# Substitutions in an antibody Fv modelled against mouse Rbm12b1

The starting design is an antibody Fv that sits mainly on the loops of a segment of mouse RNA-binding protein 12B-A (Rbm12b1). All structures and effects on binding described here come from computational prediction, not laboratory measurement.

Target sequence: FYVHLKNLSLNTNKRDLRNLFRDTDLTNDQIKFVYKDERRTRYAFVMFKNQKDYNTALGLHKTVLQYRPVLIDPVSR

Starting design: VH: QVQLVQSGAEVKKPGASVKVSCKGSGYTFTDYYMHWVRQAPGQRLEWIGEINPYSGDTKYNQKFKGRVTLTVDISASTAYMELSSLRSEDTAVYYCARDEGYYDAFDIWGQGTLVTVSS VL: DVVMTQSPLSLPVTPGEPASISCRSSQSLVYSSGETYLSWYLQKPGQSPQLLIYKVSNRDSGVPDRFSGSGSGTDFTLKISRVEAEDVGVYYCMQGTHWPYTFGQGTKVEIK

Co-folded model of the target and the binder:
Amino acid sequence: FYVHLKNLSLNTNKRDLRNLFRDTDLTNDQIKFVYKDERRTRYAFVMFKNQKDYNTALGLHKTVLQYRPVLIDPVSR
Amino acid sequence: QVQLVQSGAEVKKPGASVKVSCKGSGYTFTDYYMHWVRQAPGQRLEWIGEINPYSGDTKYNQKFKGRVTLTVDISASTAYMELSSLRSEDTAVYYCARDEGYYDAFDIWGQGTLVTVSS
Amino acid sequence: DVVMTQSPLSLPVTPGEPASISCRSSQSLVYSSGETYLSWYLQKPGQSPQLLIYKVSNRDSGVPDRFSGSGSGTDFTLKISRVEAEDVGVYYCMQGTHWPYTFGQGTKVEIK
Repeated sequence: FYVHLKNLSLNTNKRDLRNLFRDTDLTNDQIKFVYKDERRTRYAFVMFKNQKDYNTALGLHKTVLQYRPVLIDPVSR
Repeated sequence: QVQLVQSGAEVKKPGASVKVSCKGSGYTFTDYYMHWVRQAPGQRLEWIGEINPYSGDTKYNQKFKGRVTLTVDISASTAYMELSSLRSEDTAVYYCARDEGYYDAFDIWGQGTLVTVSS
Repeated sequence: DVVMTQSPLSLPVTPGEPASISCRSSQSLVYSSGETYLSWYLQKPGQSPQLLIYKVSNRDSGVPDRFSGSGSGTDFTLKISRVEAEDVGVYYCMQGTHWPYTFGQGTKVEIK
């Protein structure tokens, strides 16, 4: 179960994302920041181990993190 | 109002160095990549490099590698570009430009700094 | 480096008429993610460049809808449906798909 995070602050780290998804069972291995030619982008992928956590994460769509509404979209990969 | 304000024009001799400043205001300075671009008279725009103001990580156009250094002072919300071993062909207007980062495009530009290299 | 080639390099226009500027890249601008990082800028006389279009066809905030971008792969076009006097200046395409970022030569648009 994968979600695509968009519009992240460049300052966002894995601890910030664990706190955003604090109602899920999320560890650092499940978080992958997207890089373009080794430069950090505003995208990440997060894998959830079960449907409950995945649905919880999708419900946080547009939650503000570091002054940016985080866009959270389902992924078919 | 988001803006980038650059330091004033410089006149330098060949072999010298120049350091141009770019102060950002009206936005979270560390949340946007800063780029440097130059335009020699009658020439196209030329990308010099970028810096992540949060981490300090840089990427340079290999054309300038070894001569250019990009730095930031986070507390002053200011980026710097230093170019060493100046040649007459380095005469150009130097711009800082903010990268929106979501589209990889430069949405805010500084006013430009003319650097003239002459003997 | 990716070479960006604009045509025409000079474009005299009559106010109210359409204008079209071509930009061609020496390599595909489609990144591995499927995104195409092609942008357009206008540098008005005596000013810094300003962003018009990002990712081929998206207008930046505040850009009039008479500006439109299109294209794919290696061929891109900026169109101005009805040129106004305030549209004069030099237009640049830029690619951000490949390092280093590179610009076209510019197209000077002026009122004839």

Numbering is sequential along each chain. Heavy-chain Glu50, Asp99 and Asp104 form salt bridges with target Arg39, and Asp104 also pairs with target Lys36. Heavy-chain Asp31 engages target Arg42 and Arg68, while aromatic residues from both chains lie around these charges. Each step modifies the incumbent, the best design so far.

## Step 1: heavy-chain Glu100Tyr, light-chain Ser33Glu/Glu35Tyr

The prediction for these substitutions is that binding stays level. Heavy-chain Tyr100 keeps the glutamate's backbone hydrogen bond to target Arg42 and adds a hydrogen bond to target Arg68. Neither light-chain position previously held a steady contact; Tyr35 now rests against target Tyr43, while Glu33 stays free. The added contacts bring no evident benefit, and the starting design remains the incumbent.

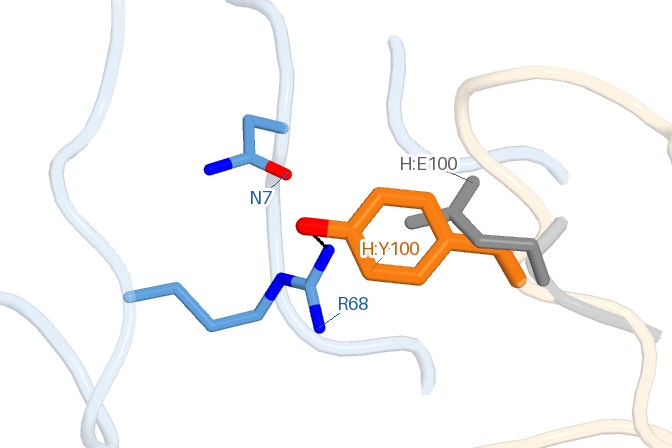
Heavy-chain Glu100Tyr near target Asn7 and Arg68, with the old side chain gray, the new one orange and target residues blue. Here and below, any dashes link polar atoms that lie close in one sampled model; the text follows the consensus of the predictions, so the two can differ.

## Step 2: heavy-chain Asp104Tyr, light-chain Ser33Glu/Glu35Tyr

Modelling suggests that this combination leaves affinity far lower than before. A bulky neutral ring replaces the carboxylate that bridges target Lys36 and Arg39. The variant cannot be placed reliably, so its contacts are unknown.

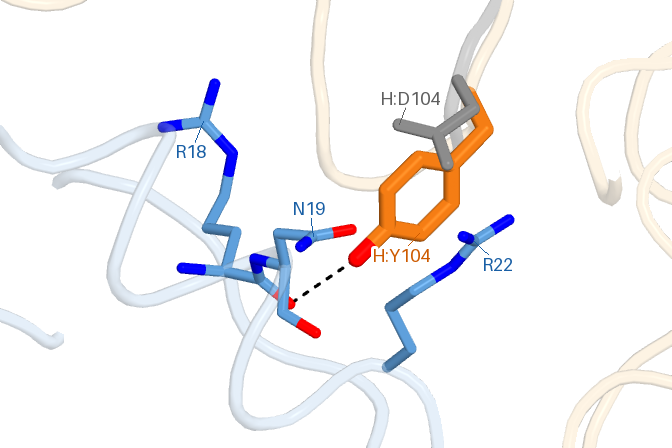
Heavy-chain Asp104Tyr with target Arg18, Asn19 and Arg22, the old binder superposed on the new pose.

## Step 3: heavy-chain Asp104Trp, light-chain Ser33Glu/Glu35Tyr

This variant is predicted, with some doubt, to bind less avidly than the incumbent. Tryptophan likewise cannot form salt bridges with target Lys36 and Arg39, and no dependable binding geometry emerges.

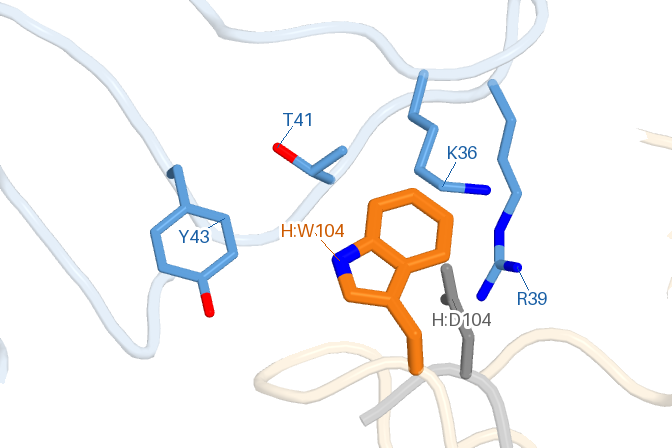
Heavy-chain Asp104Trp with target Lys36, Arg39, Thr41 and Tyr43.

## Step 4: light-chain Ser33Glu/Glu35Tyr

With this pair alone, the computed interface is about as good as the incumbent's. Light-chain Tyr35 again gains contact with target Tyr43, and Glu33, like the serine, finds no steady partner. Because the pair is neutral, the setbacks in steps 2 and 3 point to heavy-chain position 104.

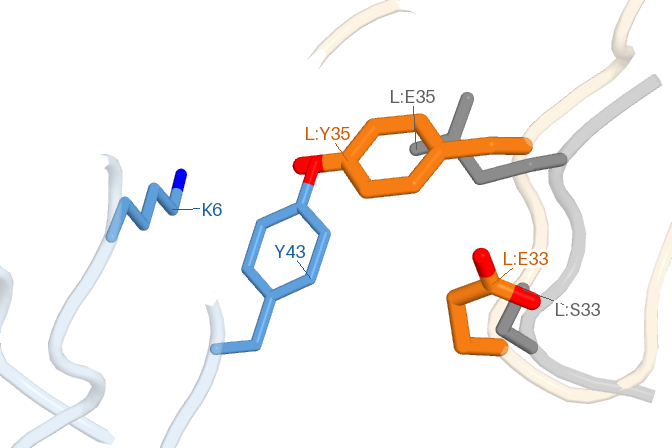
Light-chain Ser33Glu/Glu35Tyr with target Lys6 and Tyr43.

## Step 5: heavy-chain Asp104Asn, light-chain Ser33Glu/Glu35Tyr

With these substitutions built in, the Fv is expected to be a far looser partner. Asparagine nearly matches aspartate in shape, yet the complex again has no trustworthy arrangement. This suggests that target Lys36 and Arg39 need the negative charge itself, which all three replacements lack. The starting design stands.

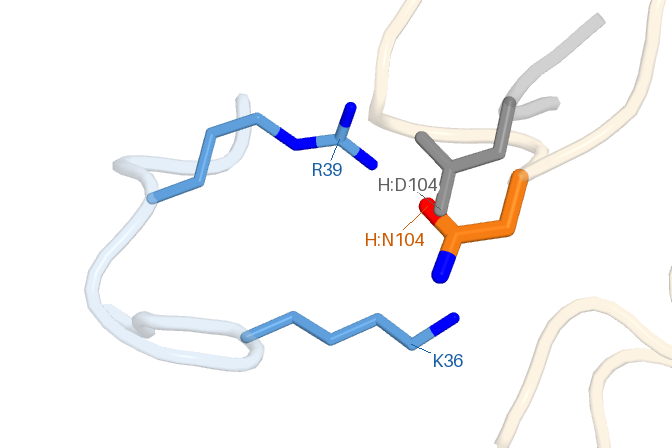
Heavy-chain Asp104Asn with target Lys36 and Arg39.

## Step 6: heavy-chain Tyr54Ser/Asp57Tyr, light-chain Ser33Tyr/Glu35Asn

The modelled grip of this variant tightens, and it becomes the incumbent. Heavy-chain Asp57 had no steady contact, whereas Tyr57 lies against target Glu38 and Arg39. A ring can cover their aliphatic stems without repelling the glutamate. Light-chain Tyr33 newly reaches target Phe45, while Asn35 remains unengaged.

Heavy-chain Ser54 only grazes target Leu10 and Asn11, giving up the tyrosine's packing on Asn11, and heavy-chain Lys59 loses its hydrogen bond to the target Asp37 backbone. The new aromatic contacts plausibly outweigh these losses, although no substitution is isolated.

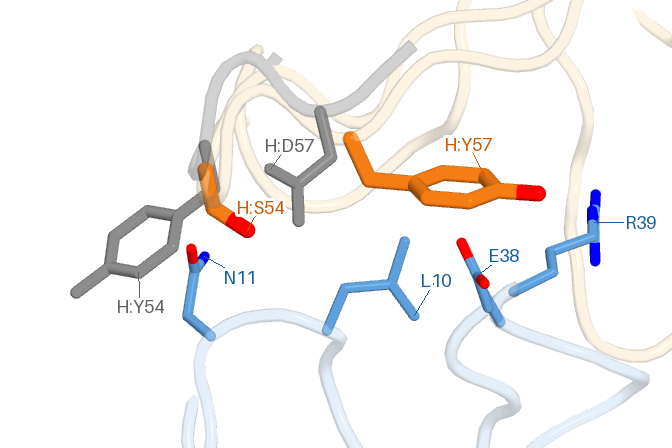
Heavy-chain Tyr54Ser/Asp57Tyr with target Leu10, Asn11, Glu38 and Arg39.

## Step 7: light-chain Thr97Trp

The prediction for Thr97Trp is that binding falls steeply. In the incumbent, the threonine's backbone hydrogen-bonds to target Lys36. A large indole may distort this part of CDR-L3, but the variant's placement is too uncertain to confirm that.

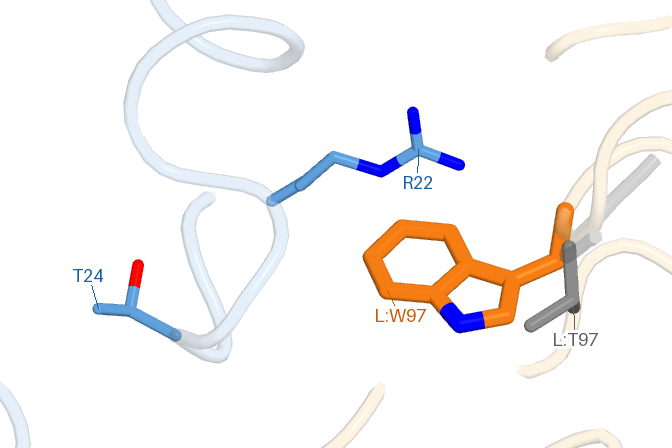
Light-chain Thr97Trp with target Arg22 and Thr24, the old binder superposed on the new pose.

## Step 8: heavy-chain Lys59Arg

Modelling suggests that Lys59Arg leaves affinity far below the incumbent's. The lysine has no persistent target contact at this stage, and arginine preserves its charge, yet the variant finds no reliable position. The contacts do not explain the loss.

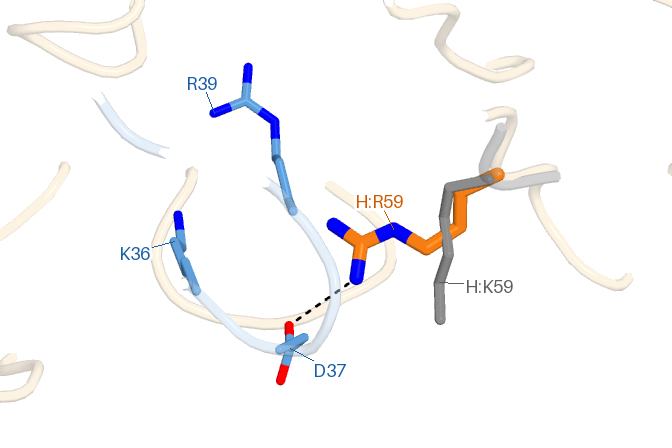
Heavy-chain Lys59Arg with target Lys36, Asp37 and Arg39.

## Step 9: heavy-chain Tyr102Trp, light-chain Tyr33Glu/Asn35Tyr

This variant is expected to bind about as avidly as the incumbent and is not retained. Heavy-chain Trp102 still covers target Lys6 and Asn7 but trades Tyr43 for Leu71. Light-chain position 33 gives up target Phe45 and merely brushes His4, while light-chain Tyr35 skims target Tyr43. Either ring seems acceptable at heavy-chain 102, though opposing effects could be cancelling.

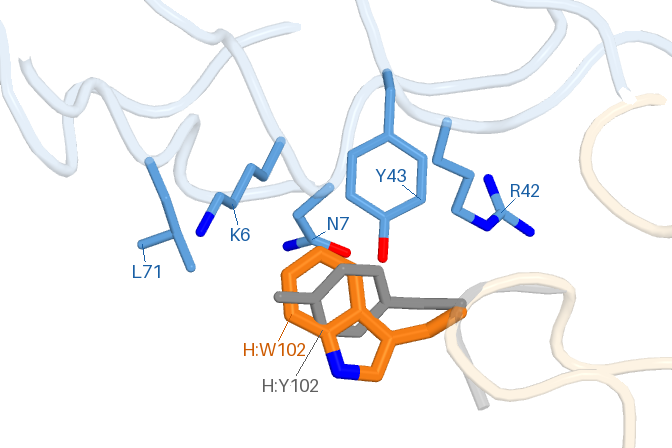
Heavy-chain Tyr102Trp with target Lys6, Asn7, Arg42, Tyr43 and Leu71.

## Step 10: heavy-chain Thr28Tyr/Tyr57Trp, light-chain Trp99Tyr

The computed interface is slightly better than the incumbent's, and all three substitutions carry forward. Heavy-chain Tyr28 rests on target Tyr67, which threonine only grazed, and heavy-chain Trp57 presents a broader ring to target Glu38 and Arg39. Light-chain Tyr99 loses the tryptophan's hydrogen bond to target Asp37 and most of its contact with Arg39. The small net gain may reflect this trade.

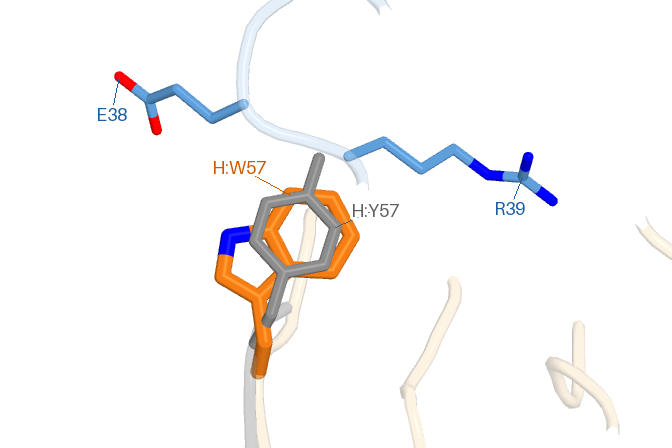
Heavy-chain Tyr57Trp with target Glu38 and Arg39.

## Step 11: heavy-chain Asn52Val/Tyr102Gln

With this pair introduced, the modelled Fv is probably a looser partner, so the incumbent stays. Val52 meets target Arg39, whereas asparagine only skimmed Leu10. Gln102 hydrogen-bonds to target Asn7 and keeps contact with Arg42, but loses the ring's packing on Lys6 and Tyr43. Polar bonds may not repay the lost aromatic surface, although the two substitutions cannot be separated.

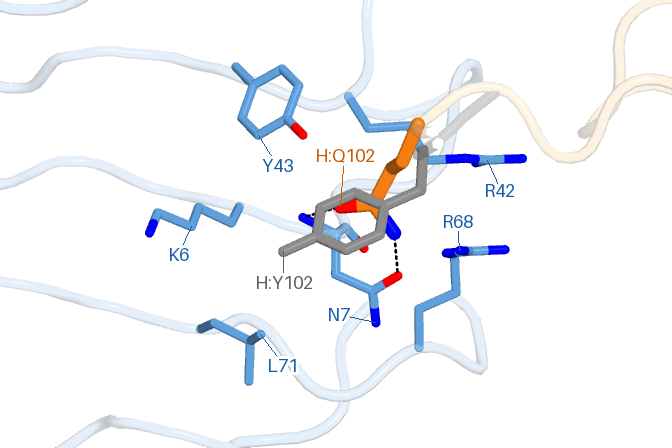
Heavy-chain Tyr102Gln with target Lys6, Asn7, Arg42, Tyr43, Arg68 and Leu71.

## Step 12: heavy-chain Tyr28Thr/Ser55Asp/Trp57Tyr

The predicted grip of this variant loosens. Thr28 surrenders most of the contact with target Tyr67, Asp55 is as unengaged as the serine, and Tyr57 meets target Glu38 and Arg39 with a smaller ring. Among other shifts, heavy-chain Asp104 loses its salt bridge to target Lys36, which may contribute.

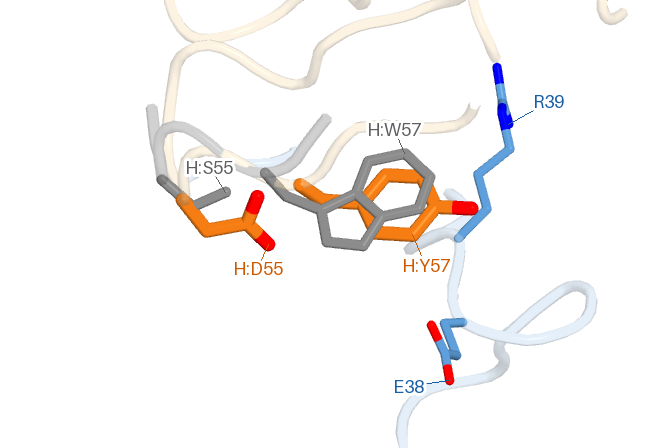
Heavy-chain Ser55Asp/Trp57Tyr with target Glu38 and Arg39.

## Step 13: heavy-chain Trp57Tyr, light-chain Gly34Asp/Ser39Asn

The prediction here is that binding goes down. Heavy-chain Tyr57 keeps the tryptophan's partners, and neither light-chain position holds the target before or after. As in step 12, packing is lost between heavy-chain Asp31 and target Arg68, and between heavy-chain Tyr102 and target Arg42. Both rejected variants share Trp57Tyr, suggesting a preference for tryptophan without isolating it.

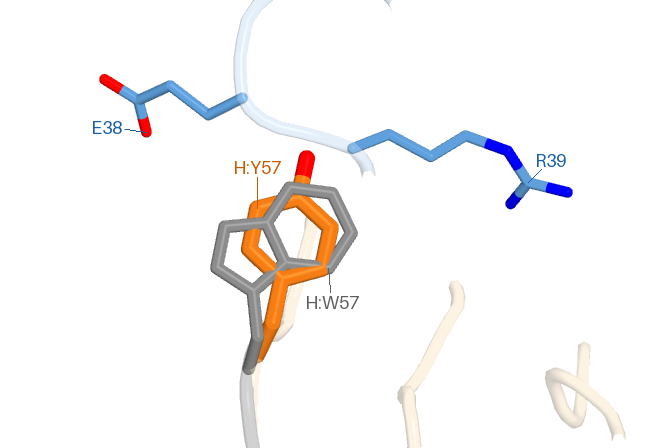
Heavy-chain Trp57Tyr with target Glu38 and Arg39.

## Step 14: heavy-chain Tyr28Thr, light-chain Ser39Asn/Lys55Gly

Modelling suggests that this combination raises affinity, and it becomes the incumbent. Heavy-chain Thr28 only grazes target Asn11 and Tyr67, so the tyrosine's packing appears dispensable. Neither substituted light-chain position has a steady contact before or after, but light-chain Tyr33 now lies against target Val34, and light-chain Tyr101 hydrogen-bonds to target Lys36. Removing a lysine may ease repulsion from this basic target or let nearby loops settle, though no single substitution can be credited.

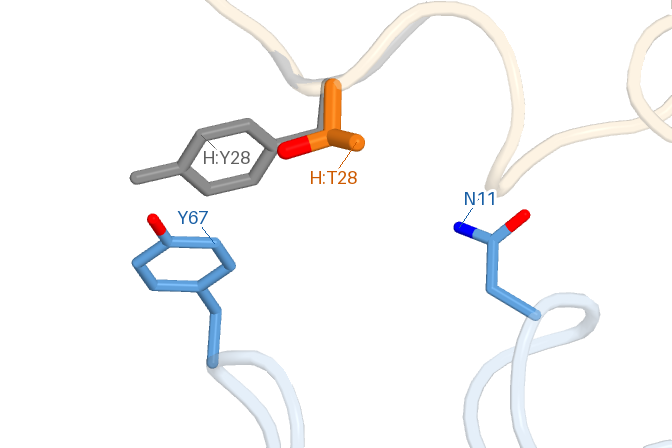
Heavy-chain Tyr28Thr with target Asn11 and Tyr67.

## The resulting design

The step 14 variant is the best overall and is predicted to bind far better than the start, with moderate confidence in its interface. It carries heavy-chain Tyr54Ser/Asp57Trp and light-chain Ser33Tyr/Glu35Asn/Ser39Asn/Lys55Gly/Trp99Tyr.

Final design: VH: QVQLVQSGAEVKKPGASVKVSCKGSGYTFTDYYMHWVRQAPGQRLEWIGEINPSSGWTKYNQKFKGRVTLTVDISASTAYMELSSLRSEDTAVYYCARDEGYYDAFDIWGQGTLVTVSS VL: DVVMTQSPLSLPVTPGEPASISCRSSQSLVYSYGNTYLNWYLQKPGQSPQLLIYGVSNRDSGVPDRFSGSGSGTDFTLKISRVEAEDVGVYYCMQGTHYPYTFGQGTKVEIK

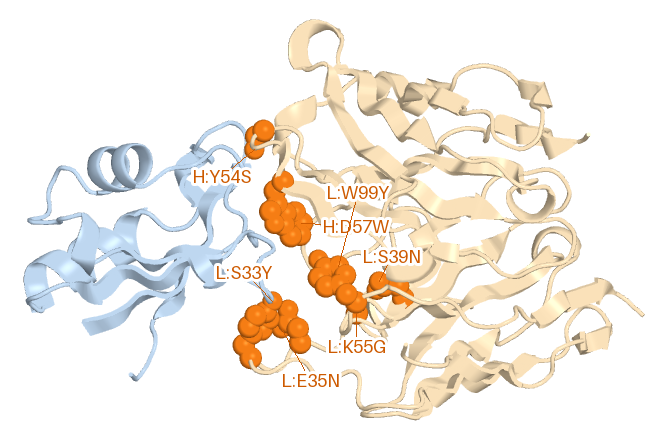
The whole final complex, with the target pale blue, the binder pale orange and side chains that differ from the start as orange spheres.

## What this target wants from a binder

The predictions favor carboxylates facing the target's basic residues. The strongest evidence is for heavy-chain Asp104, which bridges target Lys36 and Arg39. Heavy-chain Glu50 and Asp99 also hold target Arg39, and heavy-chain Asp31 holds target Arg42 and Arg68, though these three are never varied.

Around this core, the predictions lean toward aromatics: tryptophan at heavy-chain 57 over target Glu38 and Arg39, tyrosine or tryptophan at heavy-chain 102 beside target Asn7, and tyrosine at light-chain 33 near target Val34. These preferences all rest on combined substitutions.

The predictions disfavor neutral residues at heavy-chain 104, tryptophan at light-chain 97 and arginine at heavy-chain 59. An added contact alone, such as a ring against target Tyr43, need not improve predicted binding.